The target is the DNA repair protein RadC from Acetobacteraceae, or possibly one domain of it.

Target sequence: MRERILTHGAETLADYELLEVLLFYAIPRRDTNPQAKALLSAFGSIGKLLQASSARLEQHGLSERIMSLLELPVLAARSLMESDEDMPLQLGNAKALMNYLKGTLQRTDEPAIGLICLDSNNGLIMEKLLPAASNLHALHRSIAQTLLNCHATAAIVVYYHPRSPATALAPEVRGLRQVLRSLDVIVHEGILIGEGWYVSMSESGLL

Starting nanobody (the binder), numbered sequentially rather than by an antibody scheme: EVQLVESGGGVVQPGGSLRLSCVASRIITRLGPVAWYRQTPGNQRDWLATINRGGDTNYADSVKGRFTVSRDNAKNTVYLQMNSLRPEDTALYYCRDPVYGYWGQGTLVTVSS

This is the structural model for those sequences.
């Protein structure tokens, strides 16, 4: 169990395995698998277990030490939610957007198209990279499916390391904007970005 | 049609300075970002510096501290100030407008005794 986490990360764990690991840190000389499965059965989910009252946890035989250990994930999650850092990342201003895009630019060394999926507050839901060999029109169905699946209400199209100028690419973004209007998804912007430079299609009068 | 014209190239001794200009056609009312490149024979164009419309600049490591890019939006002109020139800076210098995809014709800079 611990080796699998160190090798492949905790995200590969089922809920009972995650609870098993947490209990193992509290009971280091016992196999905690049966206890983890019993607790998940009793509480229904790891989330419900972690939010349960101390009294209910004691009824299932958990010591104060174990209960204190189980509080750590909850306290960390609350600290993240109450952090002064924005979560999710807000991309409603040009500075935040440009800082985000530079990160993706550094991780790509070939032309790529990024679909930035945004919620109603312009918070980043995800970015999906699309093959640059396809024009945007050929990808309309895939783009619509992505935006609907993540419940995006807005999008930004980004051309990383583009080979074409903004005037050649803007018609693709205008076409996408028209298609997405029927889905109530707003295309805010089309951006070209390369090493040391960027172009906003809207600022350039192309949208 | 929109055109870019570089000027200010010439022959200069090592350690000298030159100022290049990139002037956009009068038809362009809002010149966007401009990037400077240079090219030696048989090689690809190398990016040197960029200035965005708002004035933000970025430089390649090879010229950082020696070259300064600036702009005058009222004149639709971008400048490249080149100081402490070295023989390896000898090249054909281009400006580029990524909005329209224009390149200038190039201006030759020769650094030699």
């Amino acid at each position: 169990m611990r080796e699998r986490i160190l090798t492949h990360g905790a995200e590969t764990l089922a809920d009972y395995e995650l609870l098993e690991v947490l209990l193992f840190y509290a009971i280091p000389r016992r196999d905690t698998n049966p206890q983890a499965k019993a607790l998940l059965s009793a509480f229904g989910s790891i989330g419900k277990l972690l939010q349960a009252s101390s009294a209910r946890l004691e009824q299932h035989g958990l010591s104060e030490r174990i209960m204190s250990l189980l509080e750590l994930p909850v306290l960390a999650a609350r600290s993240l939610m109450e952090s002064d850092e924005d979560m999710p990342l807000q991309l409603g201003n040009a500075k935040a957007l440009m800082n985000y895009l530079k990160g993706t630019l550094q991780r790509t060394d070939e032309p790529a198209i990024g679909l930035i999926c945004l919620d109603s507050n312009n918070g980043l839901i995800m970015e999906k990279l699309l093959p640059a060999a396809s024009n945007l029109h050929a990808l309309h169905r895939s783009i619509a499916q992505t935006l609907l699946n993540c419940h995006a209400t807005a999008a930004i199209v980004v051309y990383y390391h583009p080979r074409s100028p903004a005037t050649a690419l803007a018609p693709e973004v205008r076409g996408l904007r028209q298609v997405l209007r029927s889905l109530d998804v707003i295309v805010h912007e089309g951006i070209l970005i390369g090493e040391g430079w960027y172009v906003s299609m809207s600022e350039s009068g192309l949208l | 049609e929109v055109q870019l014209v570089e000027s200010g190239g010439g022959v200069v001794q090592p350690g000298g300075s030159l100022r290049l200009s990139c002037v956009a056609s009068r038809i362009i009312t809002r010149l966007g970002p401009v990037a400077w490149y240079r090219q030696t024979p048989g090689n690809q164009r190398d990016w040197l510096a960029t200035i965005n419309r708002g004035g933000d600049t970025n430089y390649a490591d090879s010229v950082k501290g020696r070259f300064t890019v600036s702009r005058d939006n009222a004149k639709n002109t971008v400048y490249l100030q080149m100081n402490s020139l070295r023989p390896e800076d000898t090249a054909l210098y281009y400006c580029r407008d990524p909005v329209y995809g224009y390149w200038g014709q190039g201006t030759l800079v020769t650094v030699s005794s």

All structures and effects on binding described here come from computation, not measurement.

## Mutant 1

Mutating binder Thr50 to Asp and Gly101 to Ile gives a large predicted loss in affinity. In the starting design, Thr50 in CDR2 rests against target Gly196 and Trp197, while Gly101 in CDR3 grazes target Pro165. The mutant has no reliable binding pose. Burying a charge at 50 or adding bulk at 101 could each be responsible.

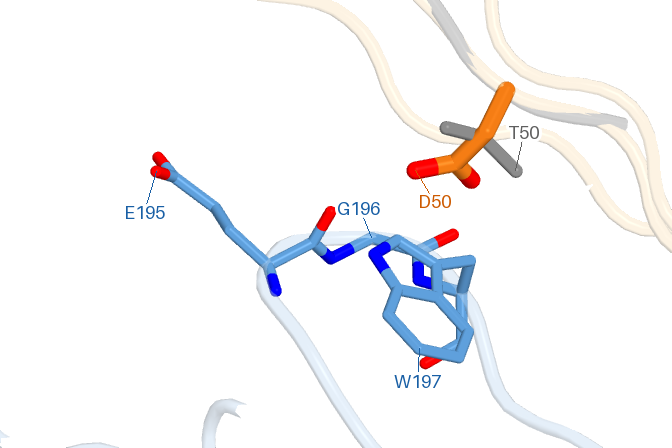
Thr50 to Asp, overlaid on the baseline pose near target Glu195, Gly196 and Trp197, with the old side chain gray, the new one orange and target residues blue. The close-ups each come from a single predicted structure, whose polar contacts are dashed; the description keeps to bonds found in a majority of the models.

## Mutant 2

With binder Arg30 to Lys and Gly101 to Pro, predicted affinity is much lower. Arg30 in CDR1 hydrogen-bonds to the backbone of target Glu203 in the baseline, whereas the mutant cannot be placed with confidence. Lysine keeps the charge but has less reach, and proline may restrict a CDR3 backbone that glycine leaves flexible.

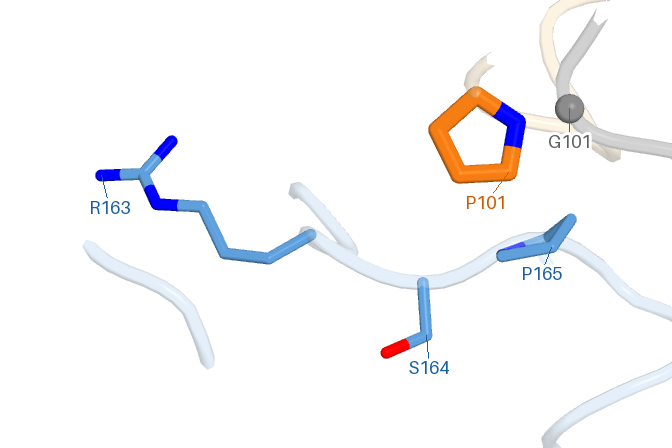
Gly101 to Pro, overlaid on the baseline pose near target Arg163, Ser164 and Pro165.

## Mutant 3

Binder Val99 to Glu and Tyr100 to Asp, both in CDR3, yield a predicted gain. Like valine, Glu99 pairs its backbone with target Ala166 and Thr167 and lies against target Val199. It loses a further hydrogen bond to Thr167, but reaches target Ser204, packing against it and forming a hydrogen bond. Asp100 gives up the tyrosine's packing on Thr167 and only skims that residue and Pro165. The longer reach at 99 plausibly helps, though the mutations are not tested separately. Both enter the baseline.

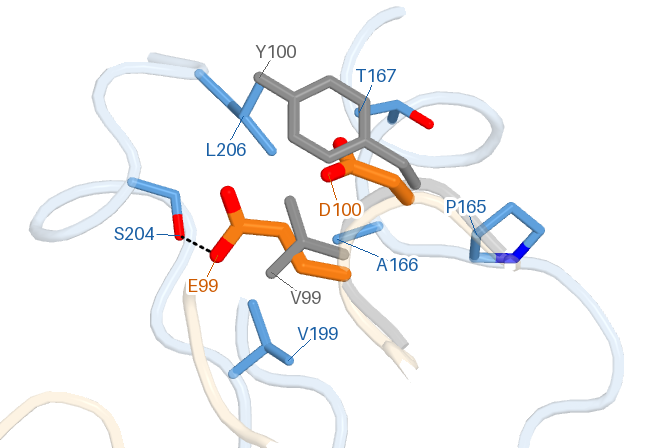
Val99 to Glu and Tyr100 to Asp, with target Pro165, Ala166, Thr167, Val199, Ser204 and Leu206.

## Mutant 4

The calculation strongly disfavors binder Arg30 to Tyr with Asn58 to Asp. In the current baseline, Arg30 only brushes target residues Glu203 to Gly205, and Asn58 in CDR2 lightly touches target Gly196. No dependable pose remains, which such faint contacts do not readily explain.

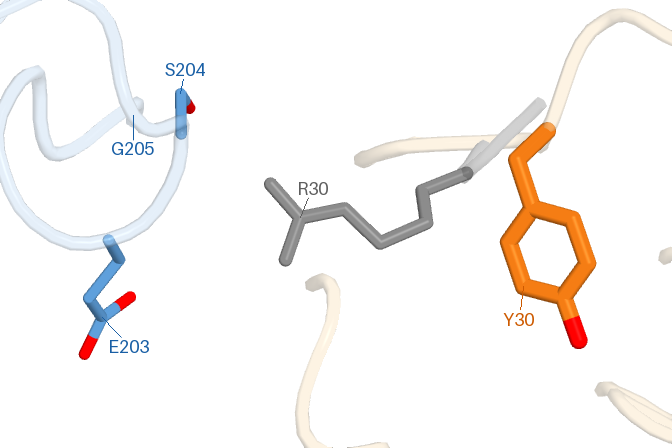
Arg30 to Tyr, overlaid on the baseline pose near target Glu203, Ser204 and Gly205.

## Mutant 5

Binder Arg53 to Ser and Gly101 to Ser bring a large predicted loss. Arg53 in CDR2 hydrogen-bonds to target Ser204 in the baseline, across a gap that serine is probably too short to span. The pose becomes uncertain, and the replacement of Gly101 beside target Pro165 may also contribute.

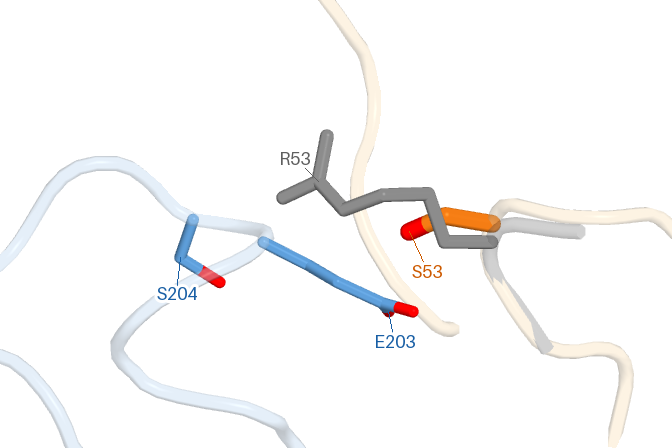
Arg53 to Ser, overlaid on the baseline pose near target Glu203 and Ser204.

## Mutant 6

For binder Leu31 to His and Glu99 to Tyr, predicted affinity is higher. Position 31 in CDR1 makes no persistent target contact with either residue. Tyr99 keeps the backbone pairing and regains the additional hydrogen bond to target Thr167. It gives up glutamate's Val199 contact and Ser204 hydrogen bond, and packs against target Thr167, Ser204 and Leu206, a partly nonpolar surface that may suit a ring.

Elsewhere, binder Pro33 gains packing on target Trp197, and binder Trp47 and Arg96 gain hydrogen bonds to the backbones of target Glu195 and Pro162, respectively. Tyr99 is the likelier cause, but an indirect role for His31 is possible. Both mutations are carried forward.

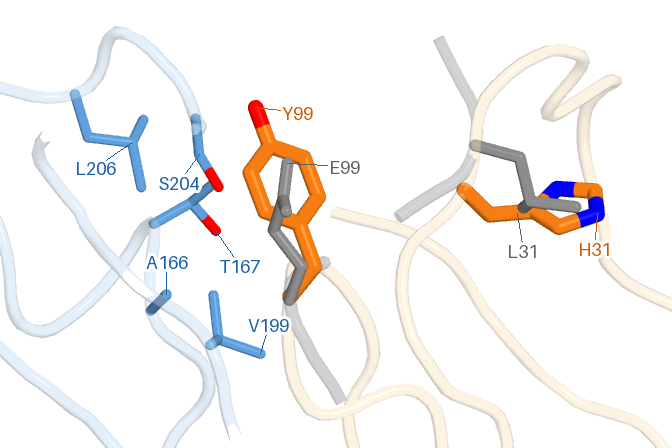
Glu99 to Tyr and Leu31 to His, with target Ala166, Thr167, Val199, Ser204 and Leu206.

## Mutant 7

Combining binder Arg96 to Gly with Tyr99 to Phe lowers predicted affinity sharply, leaving no trustworthy pose. Glycine removes the CDR3 side chain that bonds to the target Pro162 backbone and lies against Trp197. Phenylalanine removes only a hydroxyl, so the loss of arginine seems the larger disturbance, although this is not isolated.

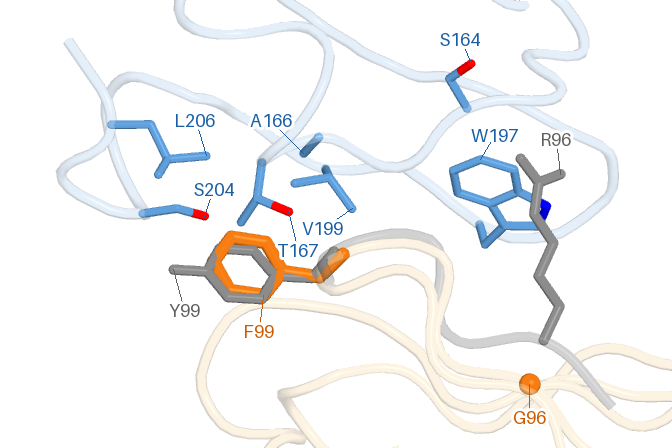
Tyr99 to Phe and Arg96 to Gly, with target Ser164, Ala166, Thr167, Trp197, Val199, Ser204 and Leu206.

## Mutant 8

Binder Thr29 to Pro with Tyr99 to Glu is disfavored by the calculation. Position 29 in CDR1 has no steady contact before or after. Glu99 keeps the backbone bonds and recovers its Val199 packing and Ser204 hydrogen bond on the target, but no longer packs on Thr167 or Leu206. Binder Pro33 and Arg96 also lose their packing on target Trp197. This agrees with mutant 6 in suggesting tyrosine over glutamate, though both comparisons include a CDR1 mutation.

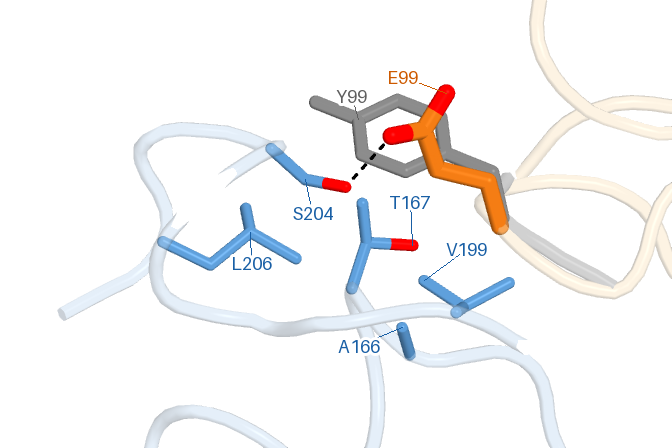
Tyr99 to Glu, with target Ala166, Thr167, Val199, Ser204 and Leu206.

## Mutant 9

Mutating binder Arg96 to Val and Asp100 to Thr produces a predicted loss. Val96 lacks arginine's hold on target Pro162 and Trp197, presumably because it is too short. Asp100, which in this baseline packs on and hydrogen-bonds to target Thr167, gives way to a threonine that merely grazes Thr167 and Pro165. New packing of binder Trp103 on target Arg163 apparently does not compensate.

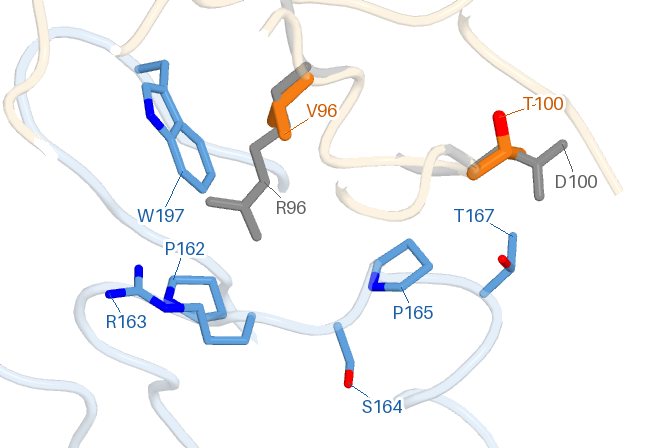
Arg96 to Val and Asp100 to Thr, with target Pro162, Arg163, Ser164, Pro165, Thr167 and Trp197.

## Mutant 10

Predicted affinity is far lower after binder Tyr99 to Leu and Gly101 to Asp, and the pose is unresolved. Leucine may cover target Thr167, Ser204 and Leu206 less well than the ring. However, valine and glutamate at 99 both allow a pose, so suspicion falls more on replacing Gly101 next to target Pro165.

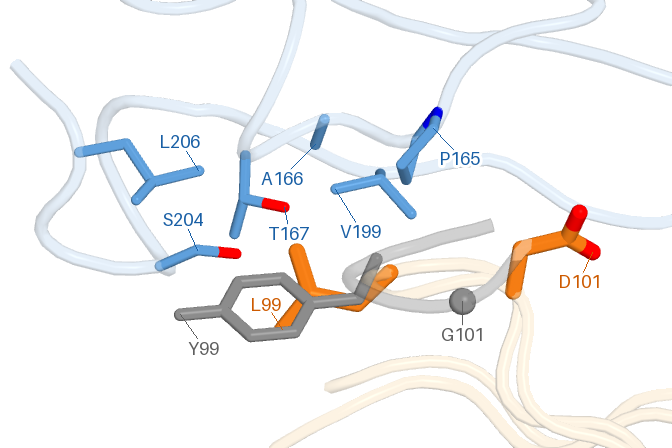
Tyr99 to Leu and Gly101 to Asp, with target Pro165, Ala166, Thr167, Val199, Ser204 and Leu206.

## Mutant 11

Binder Thr50 to Ile and Tyr102 to Met are strongly disfavored by the calculation, which finds no convincing pose. In the baseline, Thr50 lightly touches target residues Glu195 to Trp197, and Tyr102 in CDR3 packs on target Pro165. Isoleucine may crowd the first site, while methionine lacks the flat aromatic face that often suits proline.

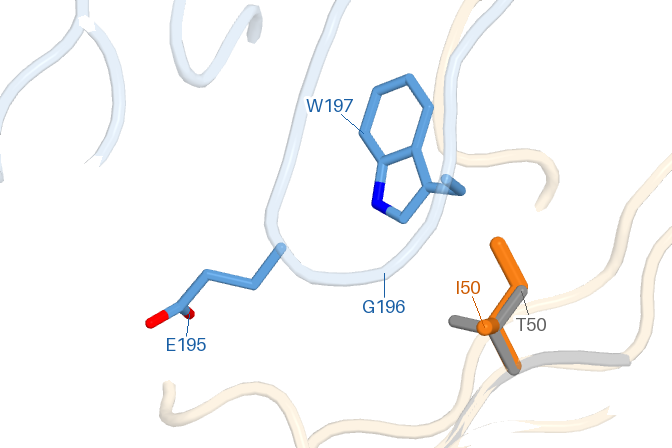
Thr50 to Ile, overlaid on the baseline pose near target Glu195, Gly196 and Trp197.

## Mutant 12

A large predicted loss follows binder Pro33 to Asn and Asn58 to Asp. In CDR1, Asn33 trades proline's packing on target Trp197 and Val199 for a hydrogen bond to the target Tyr198 backbone. Asp58 loses the bond that Asn58 makes to the target Gly196 backbone, perhaps because a carboxylate cannot donate one. Binder Asp100 also loses its bond to Thr167.

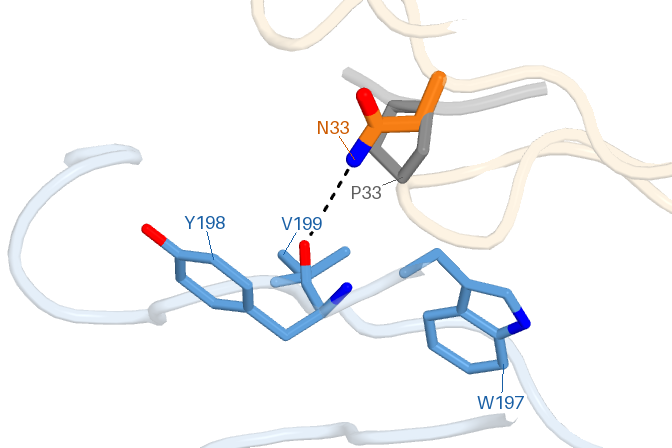
Pro33 to Asn, with target Trp197, Tyr198 and Val199.

## Mutant 13

With binder Asn58 to Ser and Tyr99 to Lys, predicted affinity drops steeply. The shorter Ser58 touches target Gly196 without hydrogen-bonding. Lys99 keeps the backbone pairing and lies on target Val199 and Ser204, but loses Leu206 and the other Thr167 contacts. Binder Pro33 and framework Tyr37 lose their packing and hydrogen bond, respectively, to target Trp197, and binder Arg96 loses its bond to Pro162. Backbone pairing alone thus appears insufficient.

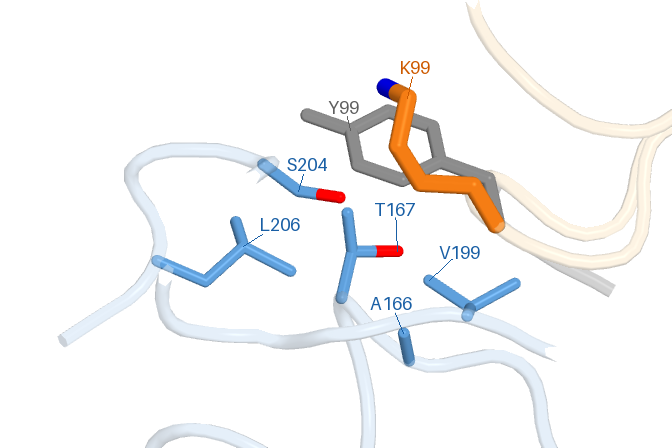
Tyr99 to Lys, with target Ala166, Thr167, Val199, Ser204 and Leu206.

## Mutant 14

Binder Pro33 to Ser with Asn52 to Thr gives a large predicted loss. Ser33 only brushes target Trp197 and no longer packs on Val199, while position 52 in CDR2 has no steady contact in either design. Binder Arg96 gains bonds to the target Arg163 and Ser164 backbones but leaves Trp197, and binder Asn58 loses its Gly196 bond. As in mutant 12, added hydrogen bonds seem a poor substitute for nonpolar packing.

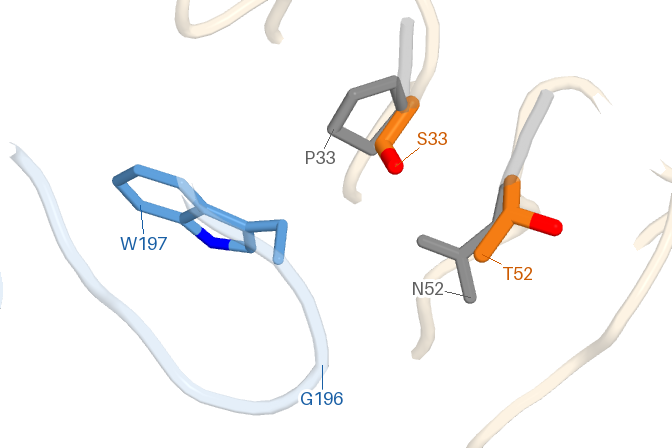
Pro33 to Ser and Asn52 to Thr near target Gly196 and Trp197, with the baseline binder overlaid on the mutant's pose.

## Mutant 15

For binder Thr50 to Trp and Asn58 to Trp, predicted affinity is much lower and no reliable pose emerges. Both original residues lie by target Gly196, with Asn58 bonding to its backbone. Two large rings probably do not fit against this close-lying loop.

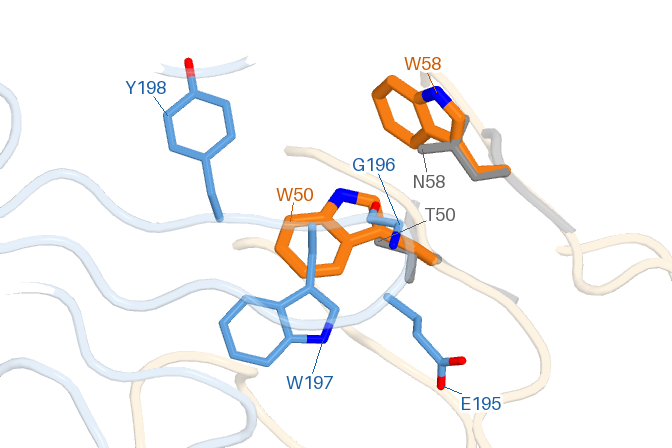
Thr50 to Trp and Asn58 to Trp, overlaid on the baseline pose near target Glu195, Gly196, Trp197 and Tyr198.

## Final design and target preferences

The best design is mutant 6, which differs from the start by Leu31 to His, Val99 to Tyr and Tyr100 to Asp. Its predicted affinity is much higher than the starting design's, and its interface is modelled with confidence.

Final sequence: EVQLVESGGGVVQPGGSLRLSCVASRIITRHGPVAWYRQTPGNQRDWLATINRGGDTNYADSVKGRFTVSRDNAKNTVYLQMNSLRPEDTALYYCRDPYDGYWGQGTLVTVSS

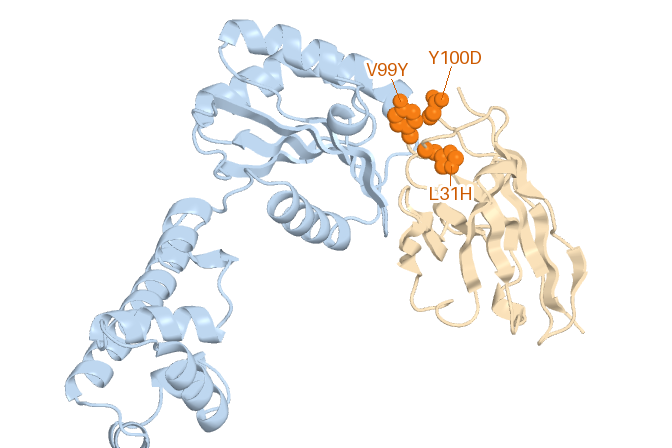
The final complex, with the target pale blue, the binder pale orange and side chains that differ from the start as orange spheres.

The predictions favor a CDR3 whose backbone at 98 and 99 pairs with target Ala166 and Thr167. Around this pairing they favor an aromatic residue at 99 reaching target Ser204 and Leu206, a hydrogen-bonding Asp100 at Thr167, and Tyr102 against Pro165.

Target Trp197 is the other center of the interface. It takes nonpolar packing from binder Pro33 and Pro98, a hydrogen bond from Tyr37, and contact from the long Arg96, which also bonds to the target Pro162 backbone. Nearby, binder Trp47 and Asn58 supply hydrogen bonds to the backbones of target Glu195 and Gly196, and framework Gln44 bonds to target Glu110.

The calculation disfavors mutants that replace binder Gly101, Arg30 or Asn58, put charge or bulk at 50, shorten Arg96, or make position 33 polar. Because every mutant carries two mutations, these single-position preferences remain inferences.